# Mutational analysis of a minibinder against a phage protein

Target (phage protein): MRFLEKDVLRALTTPFIVEKLGGEFIYNMIRGDDNGKTWITYSELDNGAGRYAEGAESTSIILFQVDIWSFSPVKGDLKEAVDISMKNIGFKRITTANLYEPDTKIYHYGMRFRTELKV

Starting minibinder: QFKYTVEGKSEEEKEEVFKEIVEKLRSLSPNSPEARKLVKFILSNADLEMSKKFMGLIFRVFRNQ

Predicted structure:
Amino acid sequence: MRFLEKDVLRALTTPFIVEKLGGEFIYNMIRGDDNGKTWITYSELDNGAGRYAEGAESTSIILFQVDIWSFSPVKGDLKEAVDISMKNIGFKRITTANLYEPDTKIYHYGMRFRTELKV
Amino acid sequence: QFKYTVEGKSEEEKEEVFKEIVEKLRSLSPNSPEARKLVKFILSNADLEMSKKFMGLIFRVFRNQ
């Protein structure tokens, strides 16, 4: 089994994304204590056995969710930058959802990604 | 020790489980191992739309601590 959380963090931590966030506001699942207006969370959803055959290499299927959070509307260039960063490390986007949460007044764009890796 | 499950539950029943978890999170530090396990449980058992609803509630819980 392979843990990709550090690879995902590294892939998302580009100069462009950091500039758009105004800092390195990229967190595993739960936001830190900083005051960033826009931030990203990345979360492993599943890491299961893919294919396994006697005498053959097996794979793992890994699902991640990346969420962009902001007190302003989430801009398309940031959405695209996240998508490119995840694609660059072998993920494919499987779903997206855009949501405004009136109780917290937060704009929220979520993306789910899947990859299959040799183990 | 981990007492939560969604096995055999409808989407409405899952939502009630997740609400109970959010109430538990009010008593936990956001970076504690227990809090992180509970958040991952919600994310792993919710579709994208439900996960976003509960991630918003979780953010509110931890902001108000």

All structures and binding outcomes described here are predictions, unsupported by any experimental measurement of affinity.

## 1. D47P

The D47P variant underperformed the starting design in silico by a wide margin. Binder Asp47, in the loop between helices 2 and 3, had only grazed target Arg112, yet with proline the binder could not be placed reliably. Proline restricts the backbone and may have distorted this loop.

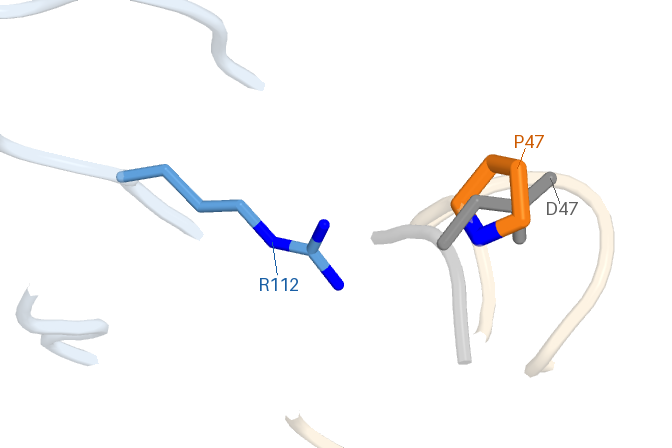
Binder mutation D47P beside target Arg112, with the old side chain in gray, the new one in orange and target residues in blue. Each close-up shows one of several predicted models, with close polar atoms joined by dashes; the discussion ignores those that don't recur across predictions.

## 2. V17I

V17I performed on a par with the parent in silico and was not retained. Neither valine nor isoleucine at this helix 1 position engaged the target consistently. Elsewhere, binder Lys40 gained contact with target Met29, to no evident benefit.

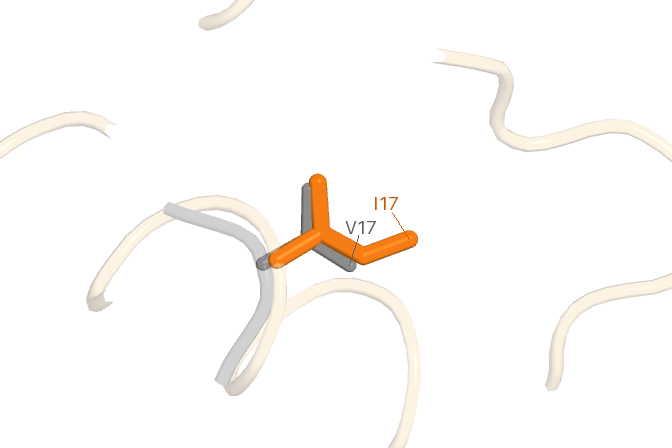
Binder mutation V17I, with no target residue near enough to be drawn.

## 3. L43T, S51L and M55V

Combining L43T, S51L and M55V gave a variant that greatly underperformed in silico. In the parent, Leu43 of helix 2 lay against target Met29, while on helix 3 Ser51 hydrogen-bonded to target Gln65 and Met55 rested on target Trp69. The variant had no dependable binding mode. Shortened nonpolar side chains and a lost hydroxyl were plausible causes, but their effects could not be separated.

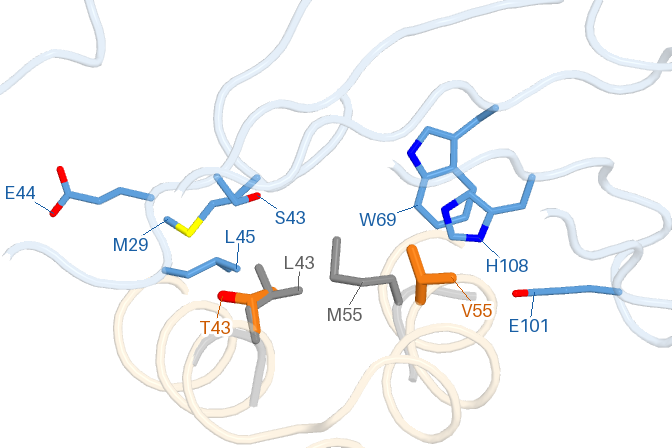
L43T and M55V, with the variant superimposed on the parent's pose, near target Met29, Leu45 and Trp69.

## 4. F62L

In silico, F62L underperformed the parent severely. Binder Phe62, late in helix 3, had leaned against Ile30 in a target loop, and with leucine the binder's placement became uncertain. Hydrophobicity alone seemed insufficient here, and the ring's reach or shape may have mattered.

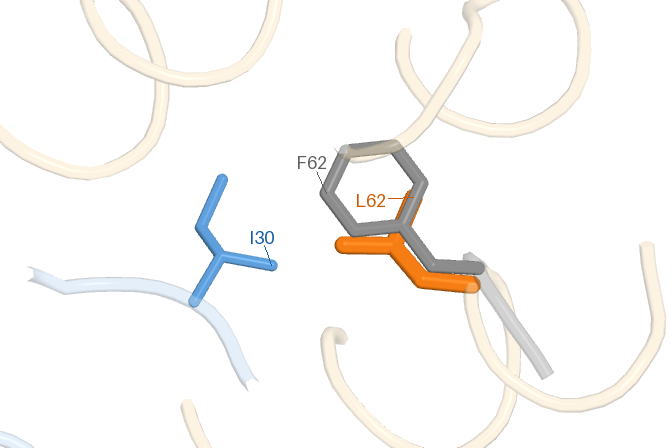
Binder mutation F62L next to target Ile30.

## 5. L43M, D47S and K52F

The variant carrying L43M, D47S and K52F outperformed the starting design in silico and became the parent. On helix 3, binder Lys52 had contacted target Ala97, Leu99 and His108, hydrogen-bonding to the backbones of Ala97 and His108. Phe52 gave up those bonds but kept the packing and extended it to target Gly110. Binder Met43 met target Leu45 and Gln65 instead of Met29, and Ser47, like the aspartate, only skimmed target Arg112. A nonpolar residue 52 may have suited the target's strands better, although no single mutation could be credited from this variant.

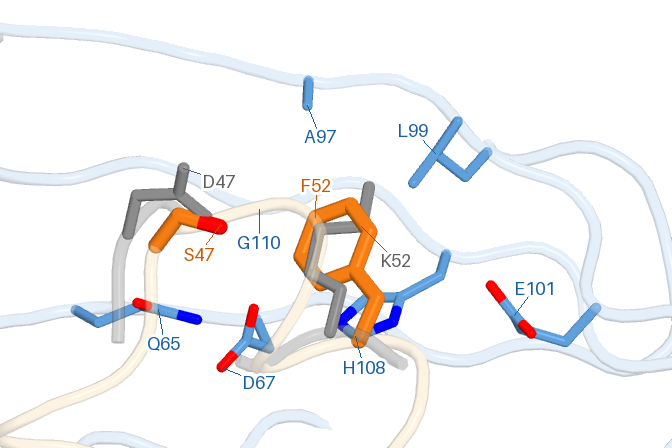
Binder mutations K52F and D47S, with target Ala97, Leu99, His108 and Gly110.

## 6. E49A

The E49A mutation underperformed the new parent in silico. Neither glutamate nor alanine at this helix 3 position held a persistent contact with the target, so the contacts did not explain the loss.

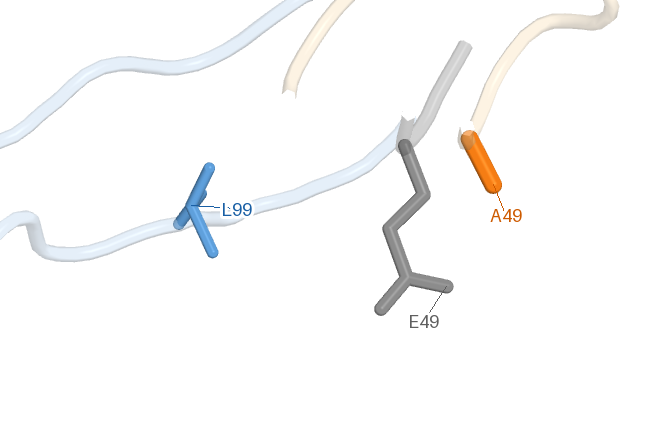
Binder mutation E49A near target Leu99.

## 7. M43Y

With M43Y, the binder underperformed markedly in silico. Tyr43 kept the methionine's contacts with target Leu45 and Gln65, added target Met29 and Ser43, and hydrogen-bonded to target Asp67. A rigid ring or a partly buried hydroxyl may have been costly in this parent, but the added contacts gave no sign of that.

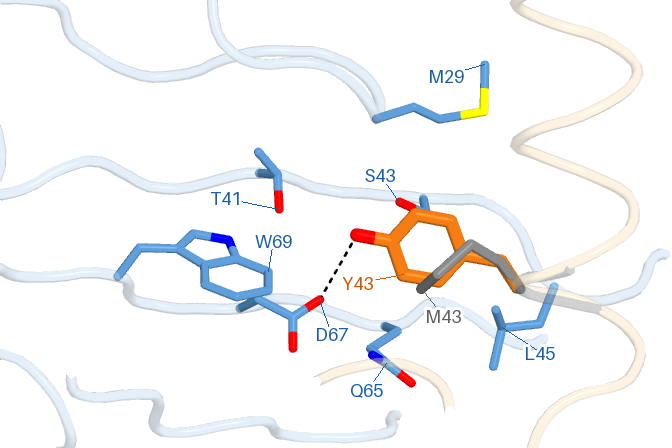
Binder mutation M43Y among target Met29, Ser43, Leu45, Gln65 and Asp67.

## 8. F59Q

F59Q substantially underperformed the parent in silico. Binder Phe59, on helix 3, had nestled against target Trp39 and Ile106. Glutamine instead touched target Arg31 and hydrogen-bonded to its backbone, while binder Met55 picked up target Met29. These interactions apparently could not replace an aromatic ring covering two hydrophobic side chains.

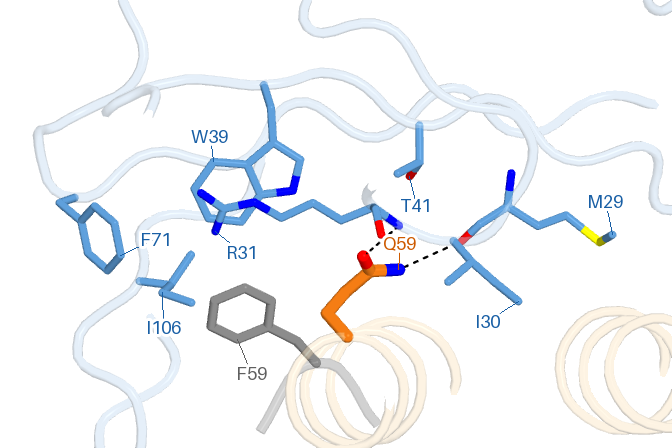
Binder mutation F59Q with target Met29, Arg31, Trp39 and Ile106.

## 9. M43L

The reversion M43L outperformed the parent in silico and was carried forward with D47S and K52F. Leu43 exchanged the methionine's contacts with target Leu45 and Gln65 for one with target Met29, and its backbone hydrogen-bonded to target Arg112. Leucine may have seated helix 2 more favorably. The result also suggested that variant 5 had owed its gain to one or both of its other mutations.

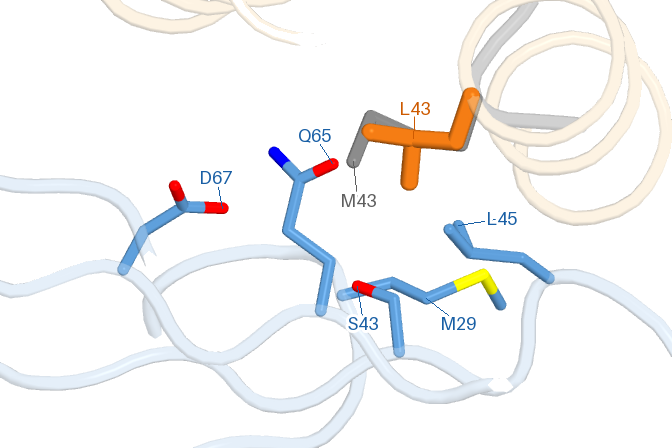
Binder mutation M43L near target Met29, Leu45 and Gln65.

## 10. F52M

F52M outperformed the parent in silico by a wide margin and replaced it. Met52 preserved the contacts with target Ala97, Leu99, His108 and Gly110 and also reached Asn98 and Tyr109. A flexible, unbranched side chain probably followed the surface of these two target strands more closely than a rigid ring. In addition, binder Glu49 came to rest against target Ala97, and binder Arg63 no longer sat close to the similarly charged target Arg31.

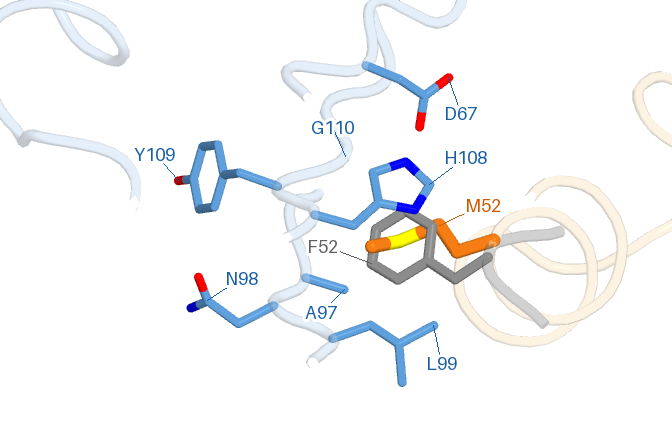
Binder mutation F52M with target Ala97, Asn98, Leu99, His108, Tyr109 and Gly110.

## 11. P30W

The P30W variant roughly matched the parent in silico and was not adopted. Binder Pro30, in the loop before helix 2, had only brushed target Ile30, whereas tryptophan lay against target Ile30 and Gly32. Binder Phe59 also gained contact with target Arg31. Covering more of this target loop brought no predicted advantage.

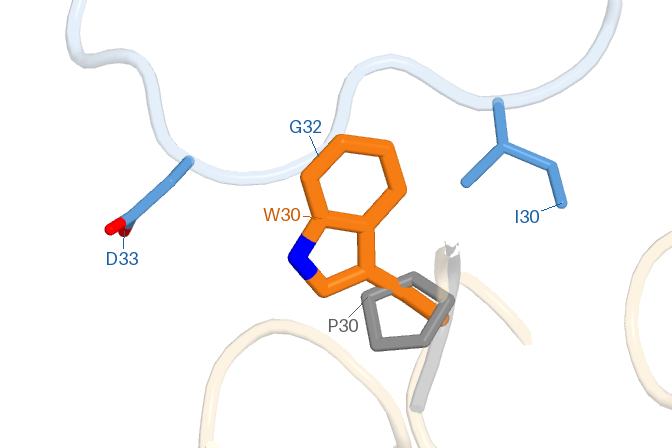
Binder mutation P30W beside target Ile30, Gly32 and Asp33.

## 12. F59Y

F59Y left performance in silico essentially unchanged, and the parent was kept. Tyrosine contacted target Trp39, Thr104 and Ile106, just as phenylalanine had. Together with F59Q, this suggested that the aromatic ring was the useful feature and that an added hydroxyl was merely tolerated.

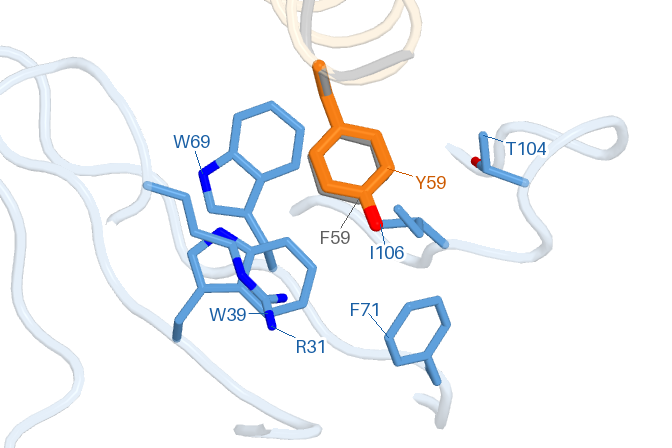
Binder mutation F59Y among target Trp39, Thr104 and Ile106.

## 13. S27T, G56S and F59Y

Together, S27T, G56S and F59Y performed comparably to the parent in silico, and none was carried forward. Binder position 27, on helix 1, formed no lasting target contact with either residue. On helix 3, Gly56 had scarcely reached target Trp69, whereas Ser56 met target Glu101. Binder Tyr59 kept the ring's contacts and added a hydrogen bond to target Arg31, but binder Arg63 again approached that same positive residue. These effects may have been small or may have cancelled.

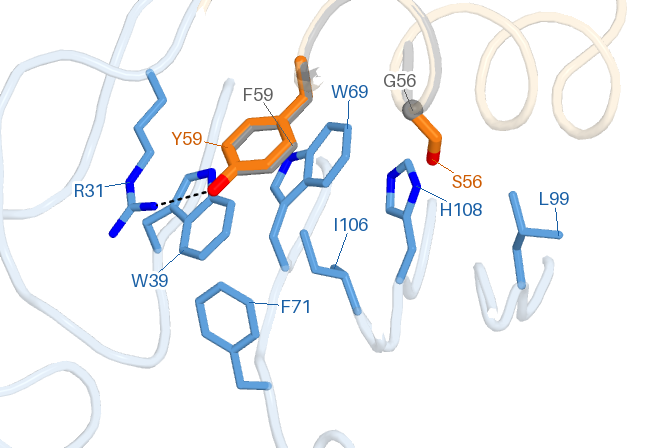
Binder mutations F59Y and G56S, with target Arg31, Trp39, Trp69 and Ile106.

## 14. R36E, M55F and F59V

The combination of R36E, M55F and F59V underperformed in silico. On helix 2, Glu36 stayed against target Met29 but lost the arginine's hydrogen bonds to the side chain and backbone of target Asn28. Binder Phe55 kept the methionine's contact with target Trp69 and added Asp67. Binder Val59 also touched Trp69, giving up target Trp39, Thr104 and Ile106. Elsewhere, binder Ser51 gained a hydrogen bond to target Arg112, and binder Leu43 parted from target Met29. The lost Asn28 bonds and the missing ring at position 59 were likely contributors, though neither was isolated.

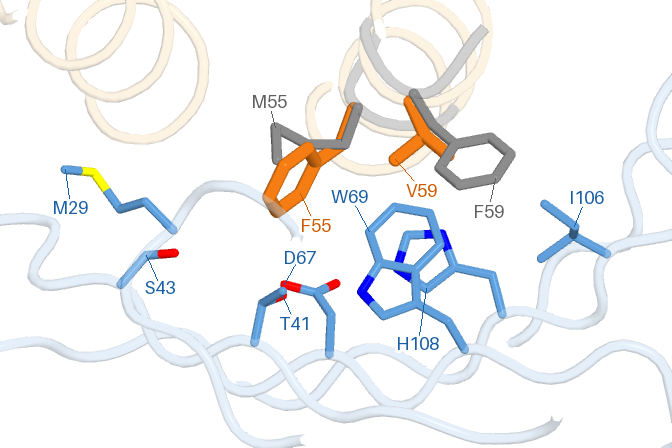
Binder mutations M55F and F59V near target Asp67, Trp69 and Ile106.

## 15. M52K

Restoring the original lysine with M52K gave a variant that greatly underperformed in silico. Lys52 recovered its hydrogen bonds to the backbones of target Ala97 and His108 but lost target Asn98, Tyr109 and Gly110. Binder Glu49 also left target Ala97, and binder Arg63 drew near target Arg31. The hydrogen bonds probably could not repay the reduced packing and the cost of stripping water from a charged amine.

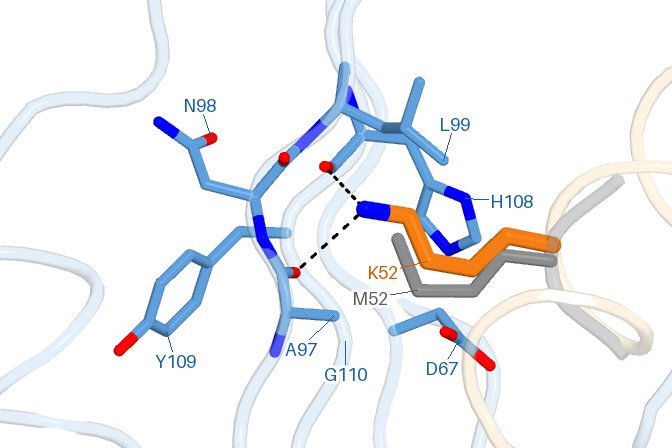
Binder mutation M52K with target Ala97, Asn98, Leu99, His108, Tyr109 and Gly110.

## 16. G56N

In silico, G56N was about level with the parent, which stayed in place. Whereas glycine had made only glancing contact with target Trp69, asparagine met target Glu101 and Thr104 and hydrogen-bonded to the latter. Such polar contacts may simply have replaced similar ones with water.

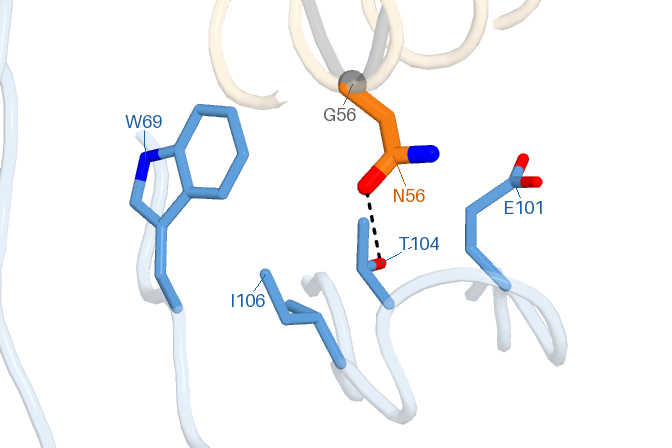
Binder mutation G56N near target Trp69, Glu101 and Thr104.

## 17. L48E, M52Q and R63M

The variant with L48E, M52Q and R63M, all on helix 3, severely underperformed in silico. In the parent, Leu48 had sat among target Gln65, Thr95, Thr96, Ala97, Gly110 and Arg112, adjoining the patch covered by Met52, while Arg63 had only skirted target Thr104. No convincing complex was obtained for the variant. Placing charged or polar groups at two closely packed nonpolar positions was the likeliest cause, although the three mutations were not tested separately.

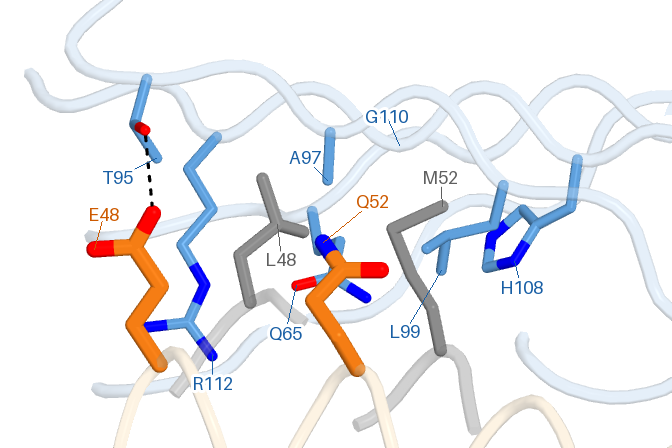
Binder mutations M52Q and L48E among target Gln65, Thr95, Ala97, Leu99, His108 and Arg112.

## 18. L43Y

L43Y performed much like the parent in silico and was not retained. Tyr43 kept contact with target Met29 and added Ser43, Leu45 and Gln65, but lost the backbone hydrogen bond to target Arg112. Tyrosine had fared far worse in variant 7, where it accompanied binder Phe52 and bonded to target Asp67. Its effect therefore seemed to depend on the surrounding interface, and bulk alone could not explain both results.

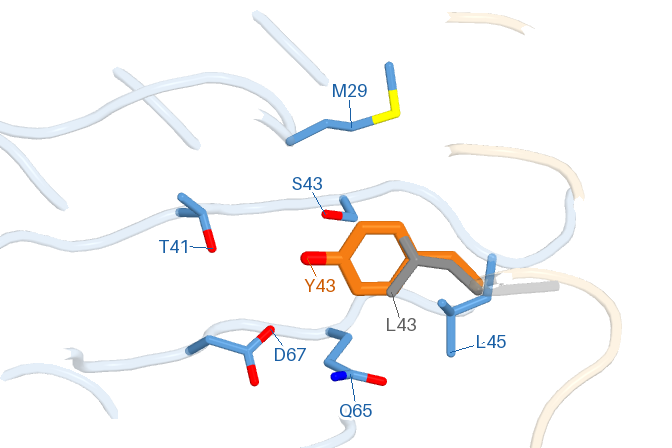
Binder mutation L43Y beside target Met29, Ser43, Leu45 and Gln65.

## Final design and target preferences

The best design was variant 10: QFKYTVEGKSEEEKEEVFKEIVEKLRSLSPNSPEARKLVKFILSNASLEMSMKFMGLIFRVFRNQ

It differed from the starting design only by D47S and K52M, outperformed it in silico by a wide margin, and had a confidently predicted interface.

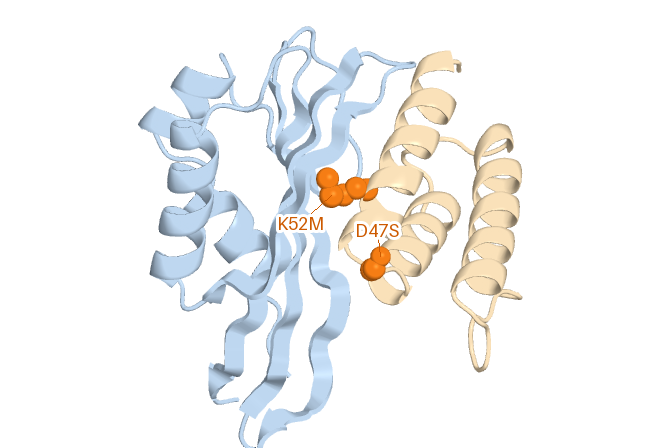
The whole final complex, with the target in pale blue, the binder in pale orange and the side chains introduced by D47S and K52M as orange spheres.

The predictions favored a binder that laid nonpolar side chains from helix 3 across the target's strands. Binder position 52 gave the clearest evidence: methionine, spanning target Ala97 to Leu99 and His108 to Gly110, was strongly preferred to phenylalanine or lysine. Position 59 favored phenylalanine or tyrosine against target Trp39 and Ile106, and position 62 favored phenylalanine over leucine against target Ile30. Binder Leu48 beside target Thr95 to Ala97, and Met55 on target Trp69, completed this surface, though both were mutated only in combinations.

On helix 2, binder Val39 and Leu43 covered target Met29, with leucine the most dependable choice at 43. Polar contacts linked binder Arg36, Ser44 and Ser51 to target Asn28, Leu45 and Gln65, respectively, and the backbone of binder Ala46 and Ser47 to target Arg112. Binder Lys40 and Arg60 formed salt bridges with target Glu44 and Asp103. The individual value of these polar contacts was not established.

The predictions disfavored proline at binder position 47, alanine at 49, lysine at 52 and loss of the ring at 59 or 62, as well as polar replacements at 48 and 52 in combination. Extra contacts from positions 30 and 56 brought no gain in predicted binding.